User: The target is a DUF2325 domain-containing protein from Bacillaceae.

Target sequence: MCTIAIIGGSRESSIKKYVESRGVTILFHDGKMNRPSSKYRSMIRKADVVTLMIDALNHNSMKTARGIAKELKKPLVYTKGKGITLAIDLSLLEYEKQK

Starting binder sequence: SSKSPLDIYLDGLKDFYKIYSKAPEDEKIELAKKSDKDFDKILLEALKAAIDALKNGGKDIREDNKLLLIKAKDYKGDDKEIDKAIKELEKELN

Computed backbone of the complex, before any changes:
Amino acid sequence: MCTIAIIGGSRESSIKKYVESRGVTILFHDGKMNRPSSKYRSMIRKADVVTLMIDALNHNSMKTARGIAKELKKPLVYTKGKGITLAIDLSLLEYEKQK
Amino acid sequence: SSKSPLDIYLDGLKDFYKIYSKAPEDEKIELAKKSDKDFDKILLEALKAAIDALKNGGKDIREDNKLLLIKAKDYKGDDKEIDKAIKELEKELN
Repeated sequence: MCTIAIIGGSRESSIKKYVESRGVTILFHDGKMNRPSSKYRSMIRKADVVTLMIDALNHNSMKTARGIAKELKKPLVYTKGKGITLAIDLSLLEYEKQK
Repeated sequence: SSKSPLDIYLDGLKDFYKIYSKAPEDEKIELAKKSDKDFDKILLEALKAAIDALKNGGKDIREDNKLLLIKAKDYKGDDKEIDKAIKELEKELN
């Protein structure tokens, strides 16, 4: 089972059936970072793939999340931010490459 | 033709990913931005295929078409043709 950390999105219950159909676990953070990255680090450590939704992240959040993912050697996927299900699909393509 | 509309969508994303996966890491952000309209086009093509299939007698079911509708209602862009197609697909599935 693939665990995807999505940073810069919002959890919506309307996609639950899609998440179940793709067989993934999703960890969400909205990308608003007022304090240090310990929450990002905890999330990213659990993830098989990290997806950053570019339009929803400020520069500090992007830099911090990208830095943690590189430090922990987690694959990174970028998407502009046109929906969580797009992020899921692209993350699974990255996950299948890493296997 | 036997490919589901959701499979049409997912195959289109594979084409994007072939290009994306070869790009240097420092270019991937810009590549994701440049591909924005390609994602819209891929989604619209799949929505049109689902609508056509349902209108042509494919109304028995379609777990894939319901999943595609869920995916499409997650769309956060501003393309008017996509918005119209979402409403039409929802109508055909109800």

Reply: All structures and binding changes here are computed predictions, not measurements.

User: Binder Leu10 rests against target Asp89, and binder Lys28 against target Tyr78. What affinity change is expected for L10N+K28N?

Reply: A decrease. Neither asparagine keeps a steady contact, and the binder's hydrogen bonds to target Tyr78 rearrange. Shorter polar side chains probably cover less surface, though either replacement could be responsible.

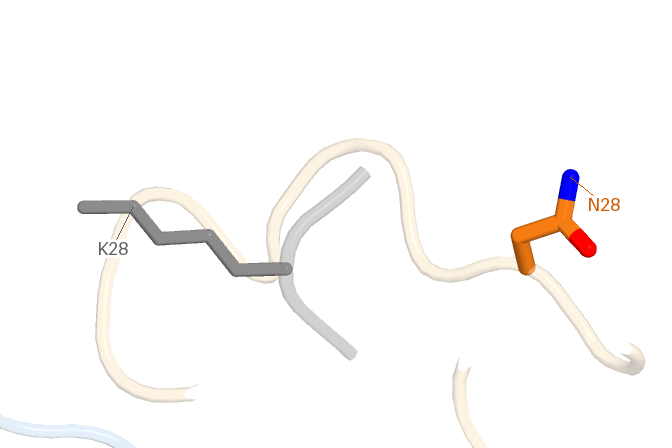
K28N, with the old side chain gray and the new one orange; target residues, otherwise blue, are too distant to appear. Only one of the repeated predictions is pictured each time, with dashes for its possible hydrogen bonds; some don't hold up in repeat predictions, and the text doesn't count them.

User: Binder Tyr9 grazes target Leu86 and Asp89, while binder Glu25 hydrogen-bonds to target Tyr78. How does Y9R+E25K compare with the working design?

Reply: It falls far short in predicted affinity. Arg9 only brushes target Leu86, and Lys25 loses the hydrogen bond and sits near the like-charged target Lys70. This pair alone cannot show which change matters.

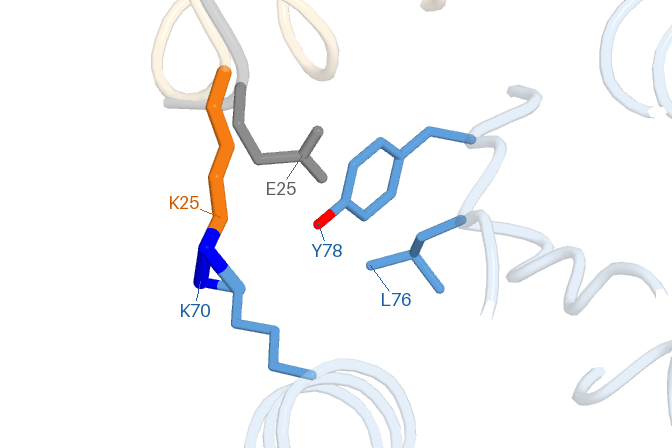
E25K with target Lys70, Leu76 and Tyr78.

User: Binder Leu13 packs against target Leu86, Asp89 and Leu90. Binder Asp74 hydrogen-bonds to the target's Ile84 backbone and Thr85. Would L13F+D74Q strengthen binding?

Reply: No, it is predicted to weaken. Phe13 loses target Leu90, while Gln74 bonds to target Glu12 and Thr85 but releases Ile84. Either loss could contribute.

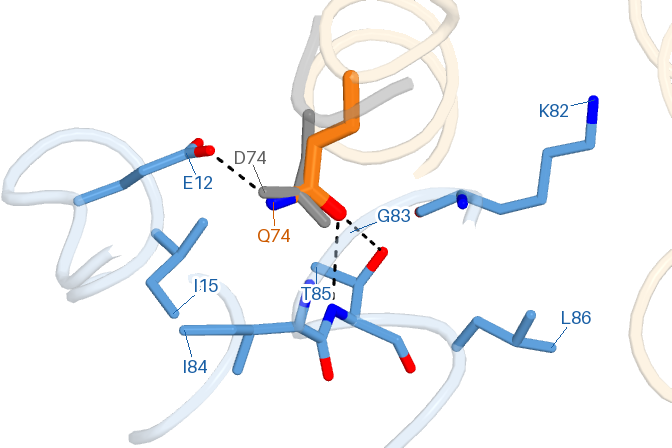
D74Q with target Glu12, Ile84, Thr85 and their neighbors.

User: Binder Tyr75, in a loop, lightly touches target Lys82. Does Y75F help or hurt?

Reply: Neither, in the prediction. Phe75 settles against that lysine, so the hydroxyl seems dispensable.

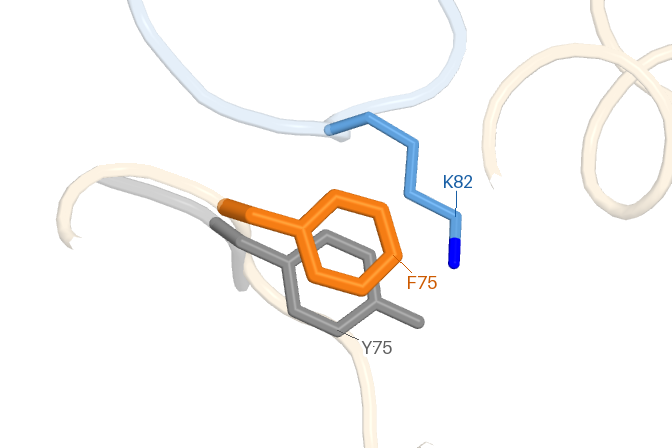
Y75F beside target Lys82.

User: Binder Lys33 leans on target Ile54. Does K33Y raise, lower or preserve binding?

Reply: It is expected to preserve it. Tyr33 keeps that contact, reaches target Lys80 and hydrogen-bonds to target Asp55. Extra contacts need not bring a gain.

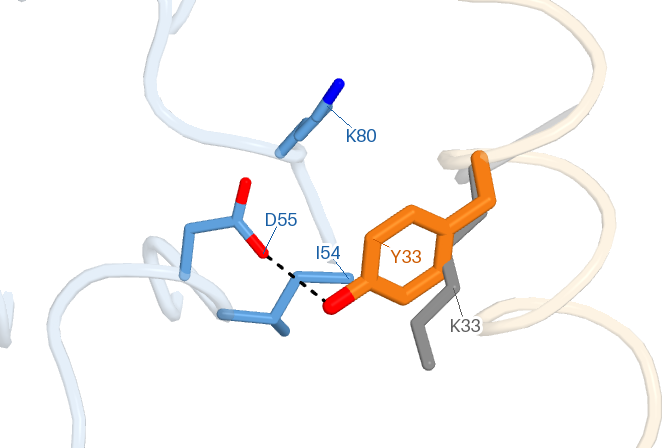
K33Y with target Ile54, Asp55 and Lys80.

User: Back to binder Leu13, against target Leu86, Asp89 and Leu90. How does L13F alone stack up against the working design?

Reply: Far behind in predicted binding. Phe13 again loses target Leu90, suggesting that a rigid ring fits poorly against this helix. This replacement could account for the earlier decline with D74Q.

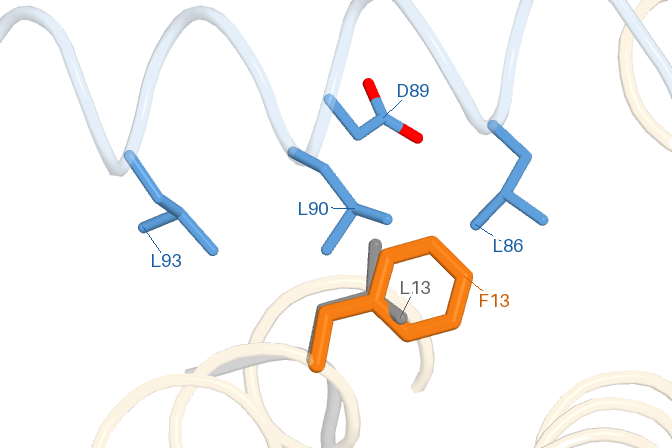
L13F with target Leu86, Asp89, Leu90 and Leu93.

User: What affinity change is expected for E25D, given binder Glu25's hydrogen bond to target Tyr78?

Reply: None to speak of. Asp25 keeps the bond and adds salt bridges to target Arg66 and Lys70. These may be too exposed to water to add much.

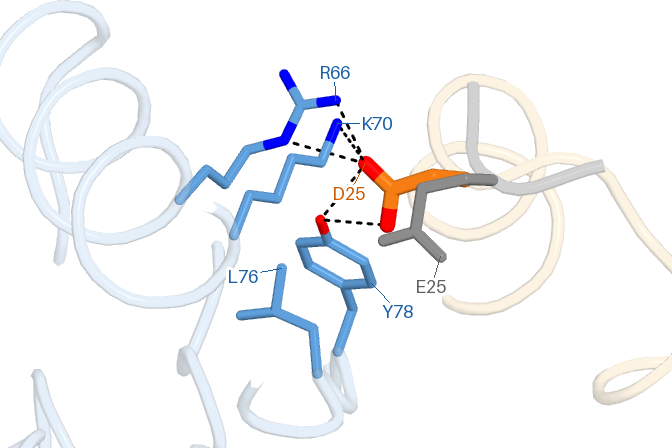
E25D with target Arg66, Lys70, Leu76 and Tyr78.

User: Binder Asp36 forms a salt bridge with target Lys82. Binder Lys76 forms one with target Glu12 and also bonds to the target's Lys82 backbone. How does D36E+K76N compare?

Reply: Its predicted affinity closely matches the working design's. Glu36 pairs with target Lys80 instead, and Asn76 bonds to the Lys82 backbone but loses Glu12. These charge pairings appear flexible.

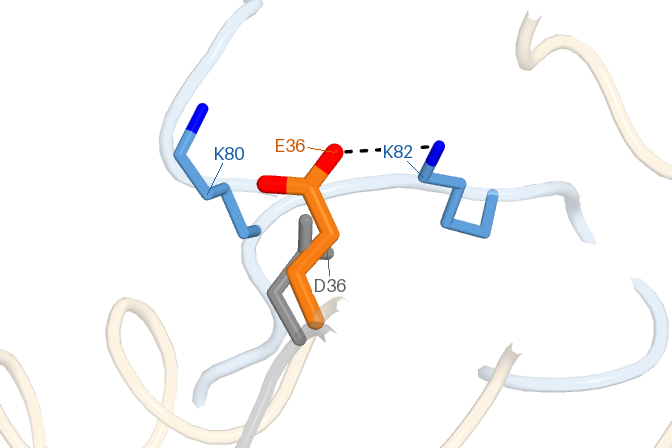
D36E with target Lys80 and Lys82.

User: Binder Tyr17 lies along target Leu93, Glu94 and Lys97, hydrogen-bonding to Glu94. Binder Ile70 touches target Ile15 and Lys17. Would Y17R+I70K bind more strongly?

Reply: No, weaker binding is predicted. Arg17 gains a salt bridge to target Glu94 but leaves Lys97, and Lys70 of the binder has no steady partner. Charges may substitute poorly for ring and aliphatic packing, though the two effects are not separated.

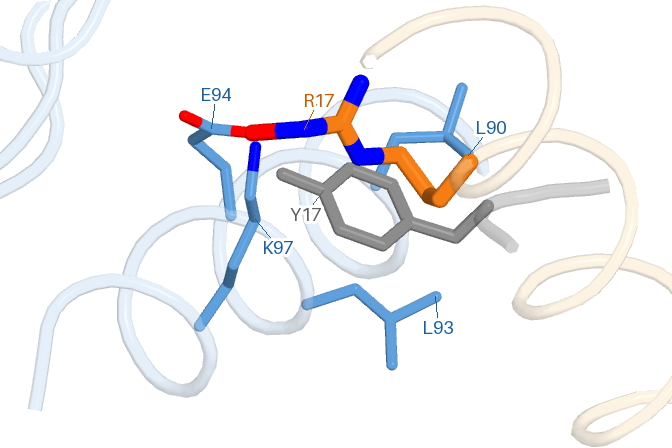
Y17R with target Leu90, Leu93, Glu94 and Lys97.

User: Binder Glu25 bonds to target Tyr78, and binder Glu63 pairs with target Lys17. Does E25K+E63D help or hurt?

Reply: Neither, as modelled, although both positions lose steady contact. Those interactions look optional, which casts suspicion on Y9R in the earlier pair without isolating it.

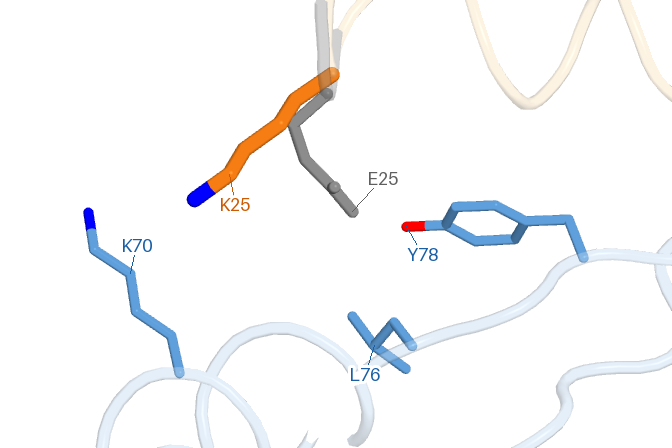
E25K with target Lys70, Leu76 and Tyr78.

User: Consider D74F. Binder Asp74 bonds to the target's Ile84 and Thr85 backbone and the Thr85 side chain, near the like-charged Glu12. Does binding rise, fall or hold?

Reply: It is predicted to fall. Phe74 touches target Glu12, Ser14, Ile15, Ile84 and Thr85 but makes no hydrogen bonds. Backbone groups at this helix start probably need an acceptor, which a phenyl ring cannot supply.

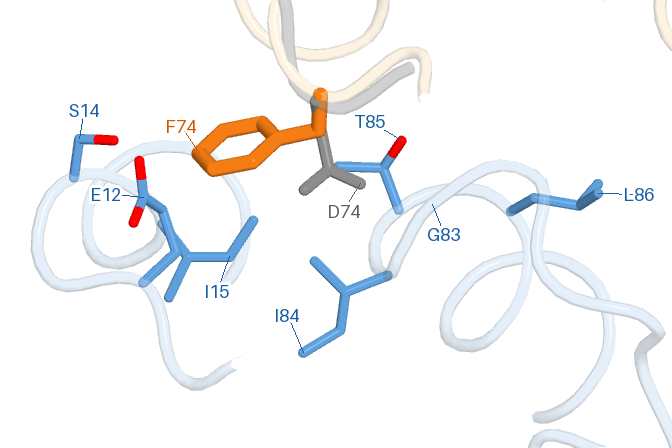
D74F with target Glu12, Ser14, Ile15, Ile84 and Thr85.

User: Binder Leu10 contacts target Asp89. How does L10R stack up?

Reply: Ahead in predicted binding, so it becomes the working design. Arg10 hydrogen-bonds to target Tyr18 and lies against target Arg22 despite their shared charge, while binder Leu13 gains target Leu93. A long donor side chain plausibly reaches a partner that leucine cannot use.

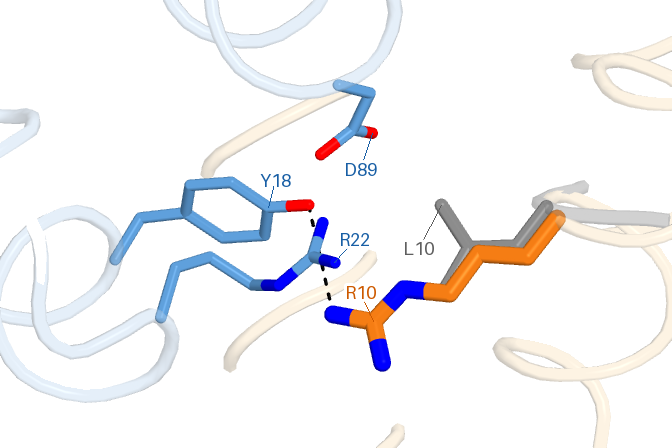
L10R with target Tyr18, Arg22 and Asp89.

User: Binder Ser4, in a loop, has no lasting target contact. What is expected from S4D on this new background?

Reply: No real change in predicted affinity. Asp4 also stays clear of the target.

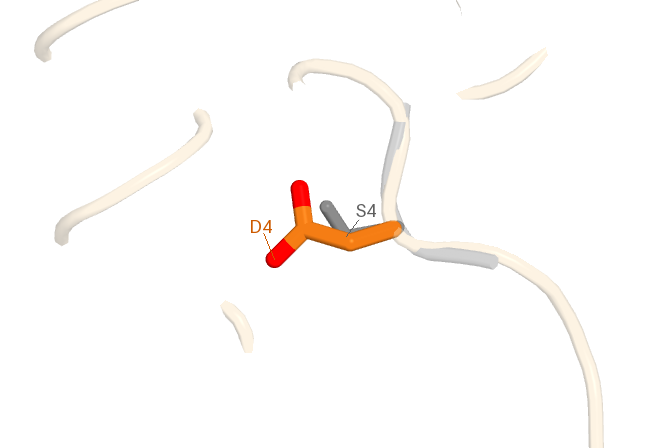
S4D, with no target residue near enough to draw.

User: Binder Lys71 touches target Tyr18, hydrogen-bonds to Thr85 and forms a salt bridge with Asp89. How does K71R compare?

Reply: It falls short of the working design in the prediction. Arg71 sits against target Tyr18, Thr85 and Leu86 without those polar bonds, and binder Leu13 loses target Leu90 and Leu93. The bulkier group may disturb nearby packing.

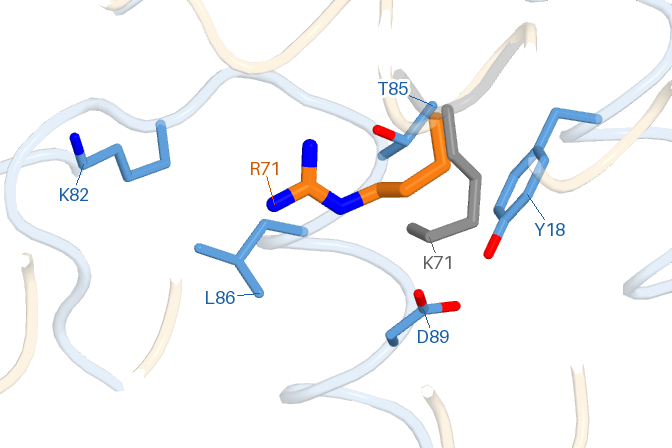
K71R with target Tyr18, Thr85, Leu86 and Asp89.

User: Binder Lys33 touches target Ile54. Would K33Q strengthen binding?

Reply: No, predicted binding stays about the same. Gln33 keeps the contact, so charge seems unimportant here.

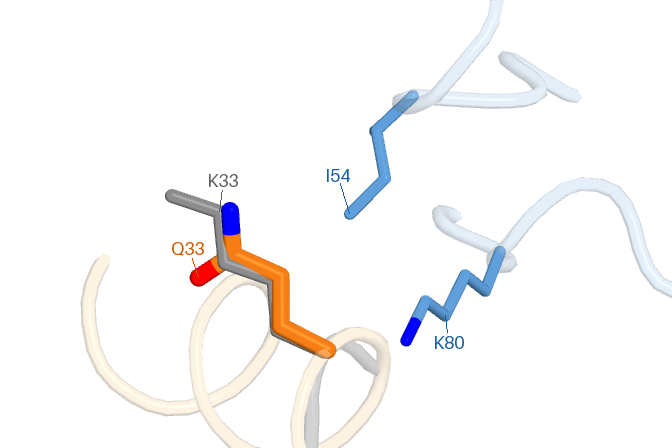
K33Q with target Ile54 and Lys80.

User: Binder Leu67 nestles against target Lys17, Tyr18 and Ser21. Does L67F help or hurt?

Reply: It hurts badly in the prediction. Phe67 retains only target Ser21, and binder Arg10 loses its bond to target Tyr18. The ring is probably too large to sit where leucine does.

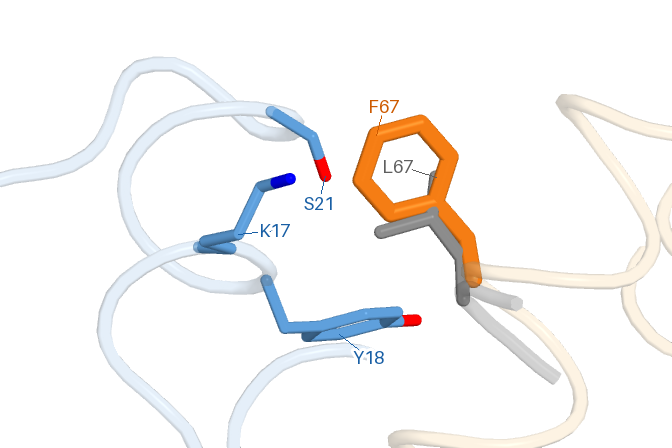
L67F with target Lys17, Tyr18 and Ser21.

User: Binder Leu13 now touches target Leu86, Asp89, Leu90 and Leu93, and binder Lys71 engages target Tyr18, Thr85 and Asp89. Does L13V+K71A raise, lower or preserve binding?

Reply: It is predicted to raise it, and both replacements are kept. Val13 retains target Leu86 and Leu90, and Ala71 only target Tyr18. Binder Tyr17 and Phe39 gain target Leu90 as binder Phe16 leaves it, and binder Ile70 gains target Tyr18. Smaller side chains may let the helices seat better, though neither can be credited alone. Lys71's polar bonds appear dispensable in this combination.

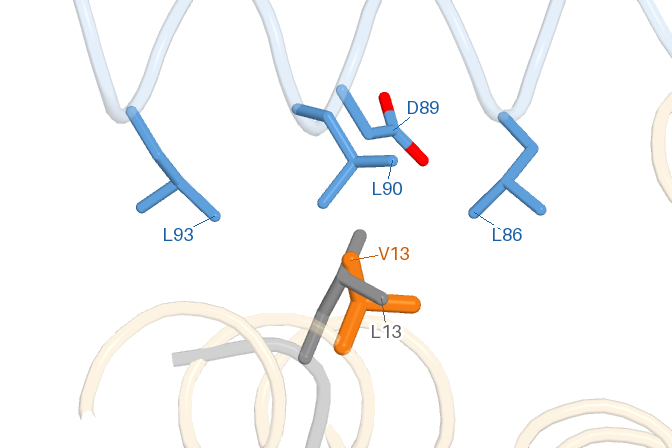
L13V with target Leu86, Asp89, Leu90 and Leu93.

User: Which design is best overall, and what does this target want?

Reply: The best carries L10R+L13V+K71A, with a confidently modelled interface and far better predicted binding than the start.

Final sequence: SSKSPLDIYRDGVKDFYKIYSKAPEDEKIELAKKSDKDFDKILLEALKAAIDALKNGGKDIREDNKLLLIAAKDYKGDDKEIDKAIKELEKELN

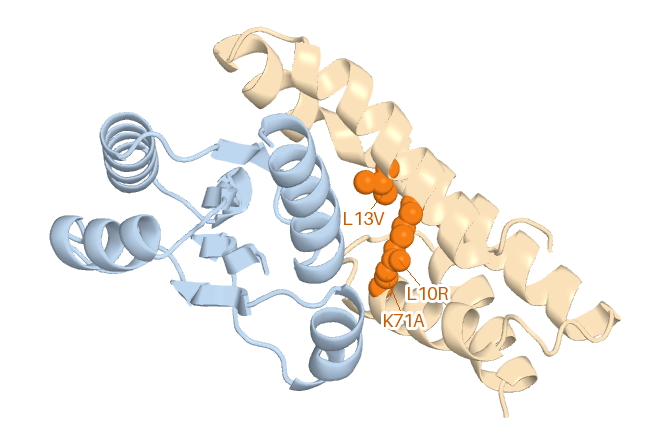
The final complex, with the target pale blue, the binder pale orange and the changed side chains as orange spheres.

The predictions favor compact nonpolar packing on two target patches. Binder Val13, Tyr17 and Phe39 cover the one formed by target Leu86, Leu90 and Leu93. Binder Leu67, Ile70 and Ala71 surround target Tyr18. They also favor two polar anchors: binder Arg10 reaching target Tyr18, and binder Asp74 bonding to the target's Ile84 and Thr85 backbone.

Binder positions 25, 33, 36 and 75 touch the target but tolerate the alternatives tried, and added salt bridges offer little predicted benefit. The predictions argue against phenylalanine at binder positions 13, 67 and 74 and arginine at 71. Less certainly, since the evidence comes from paired replacements, they discourage positive charges in place of binder Tyr9, Tyr17 and Ile70.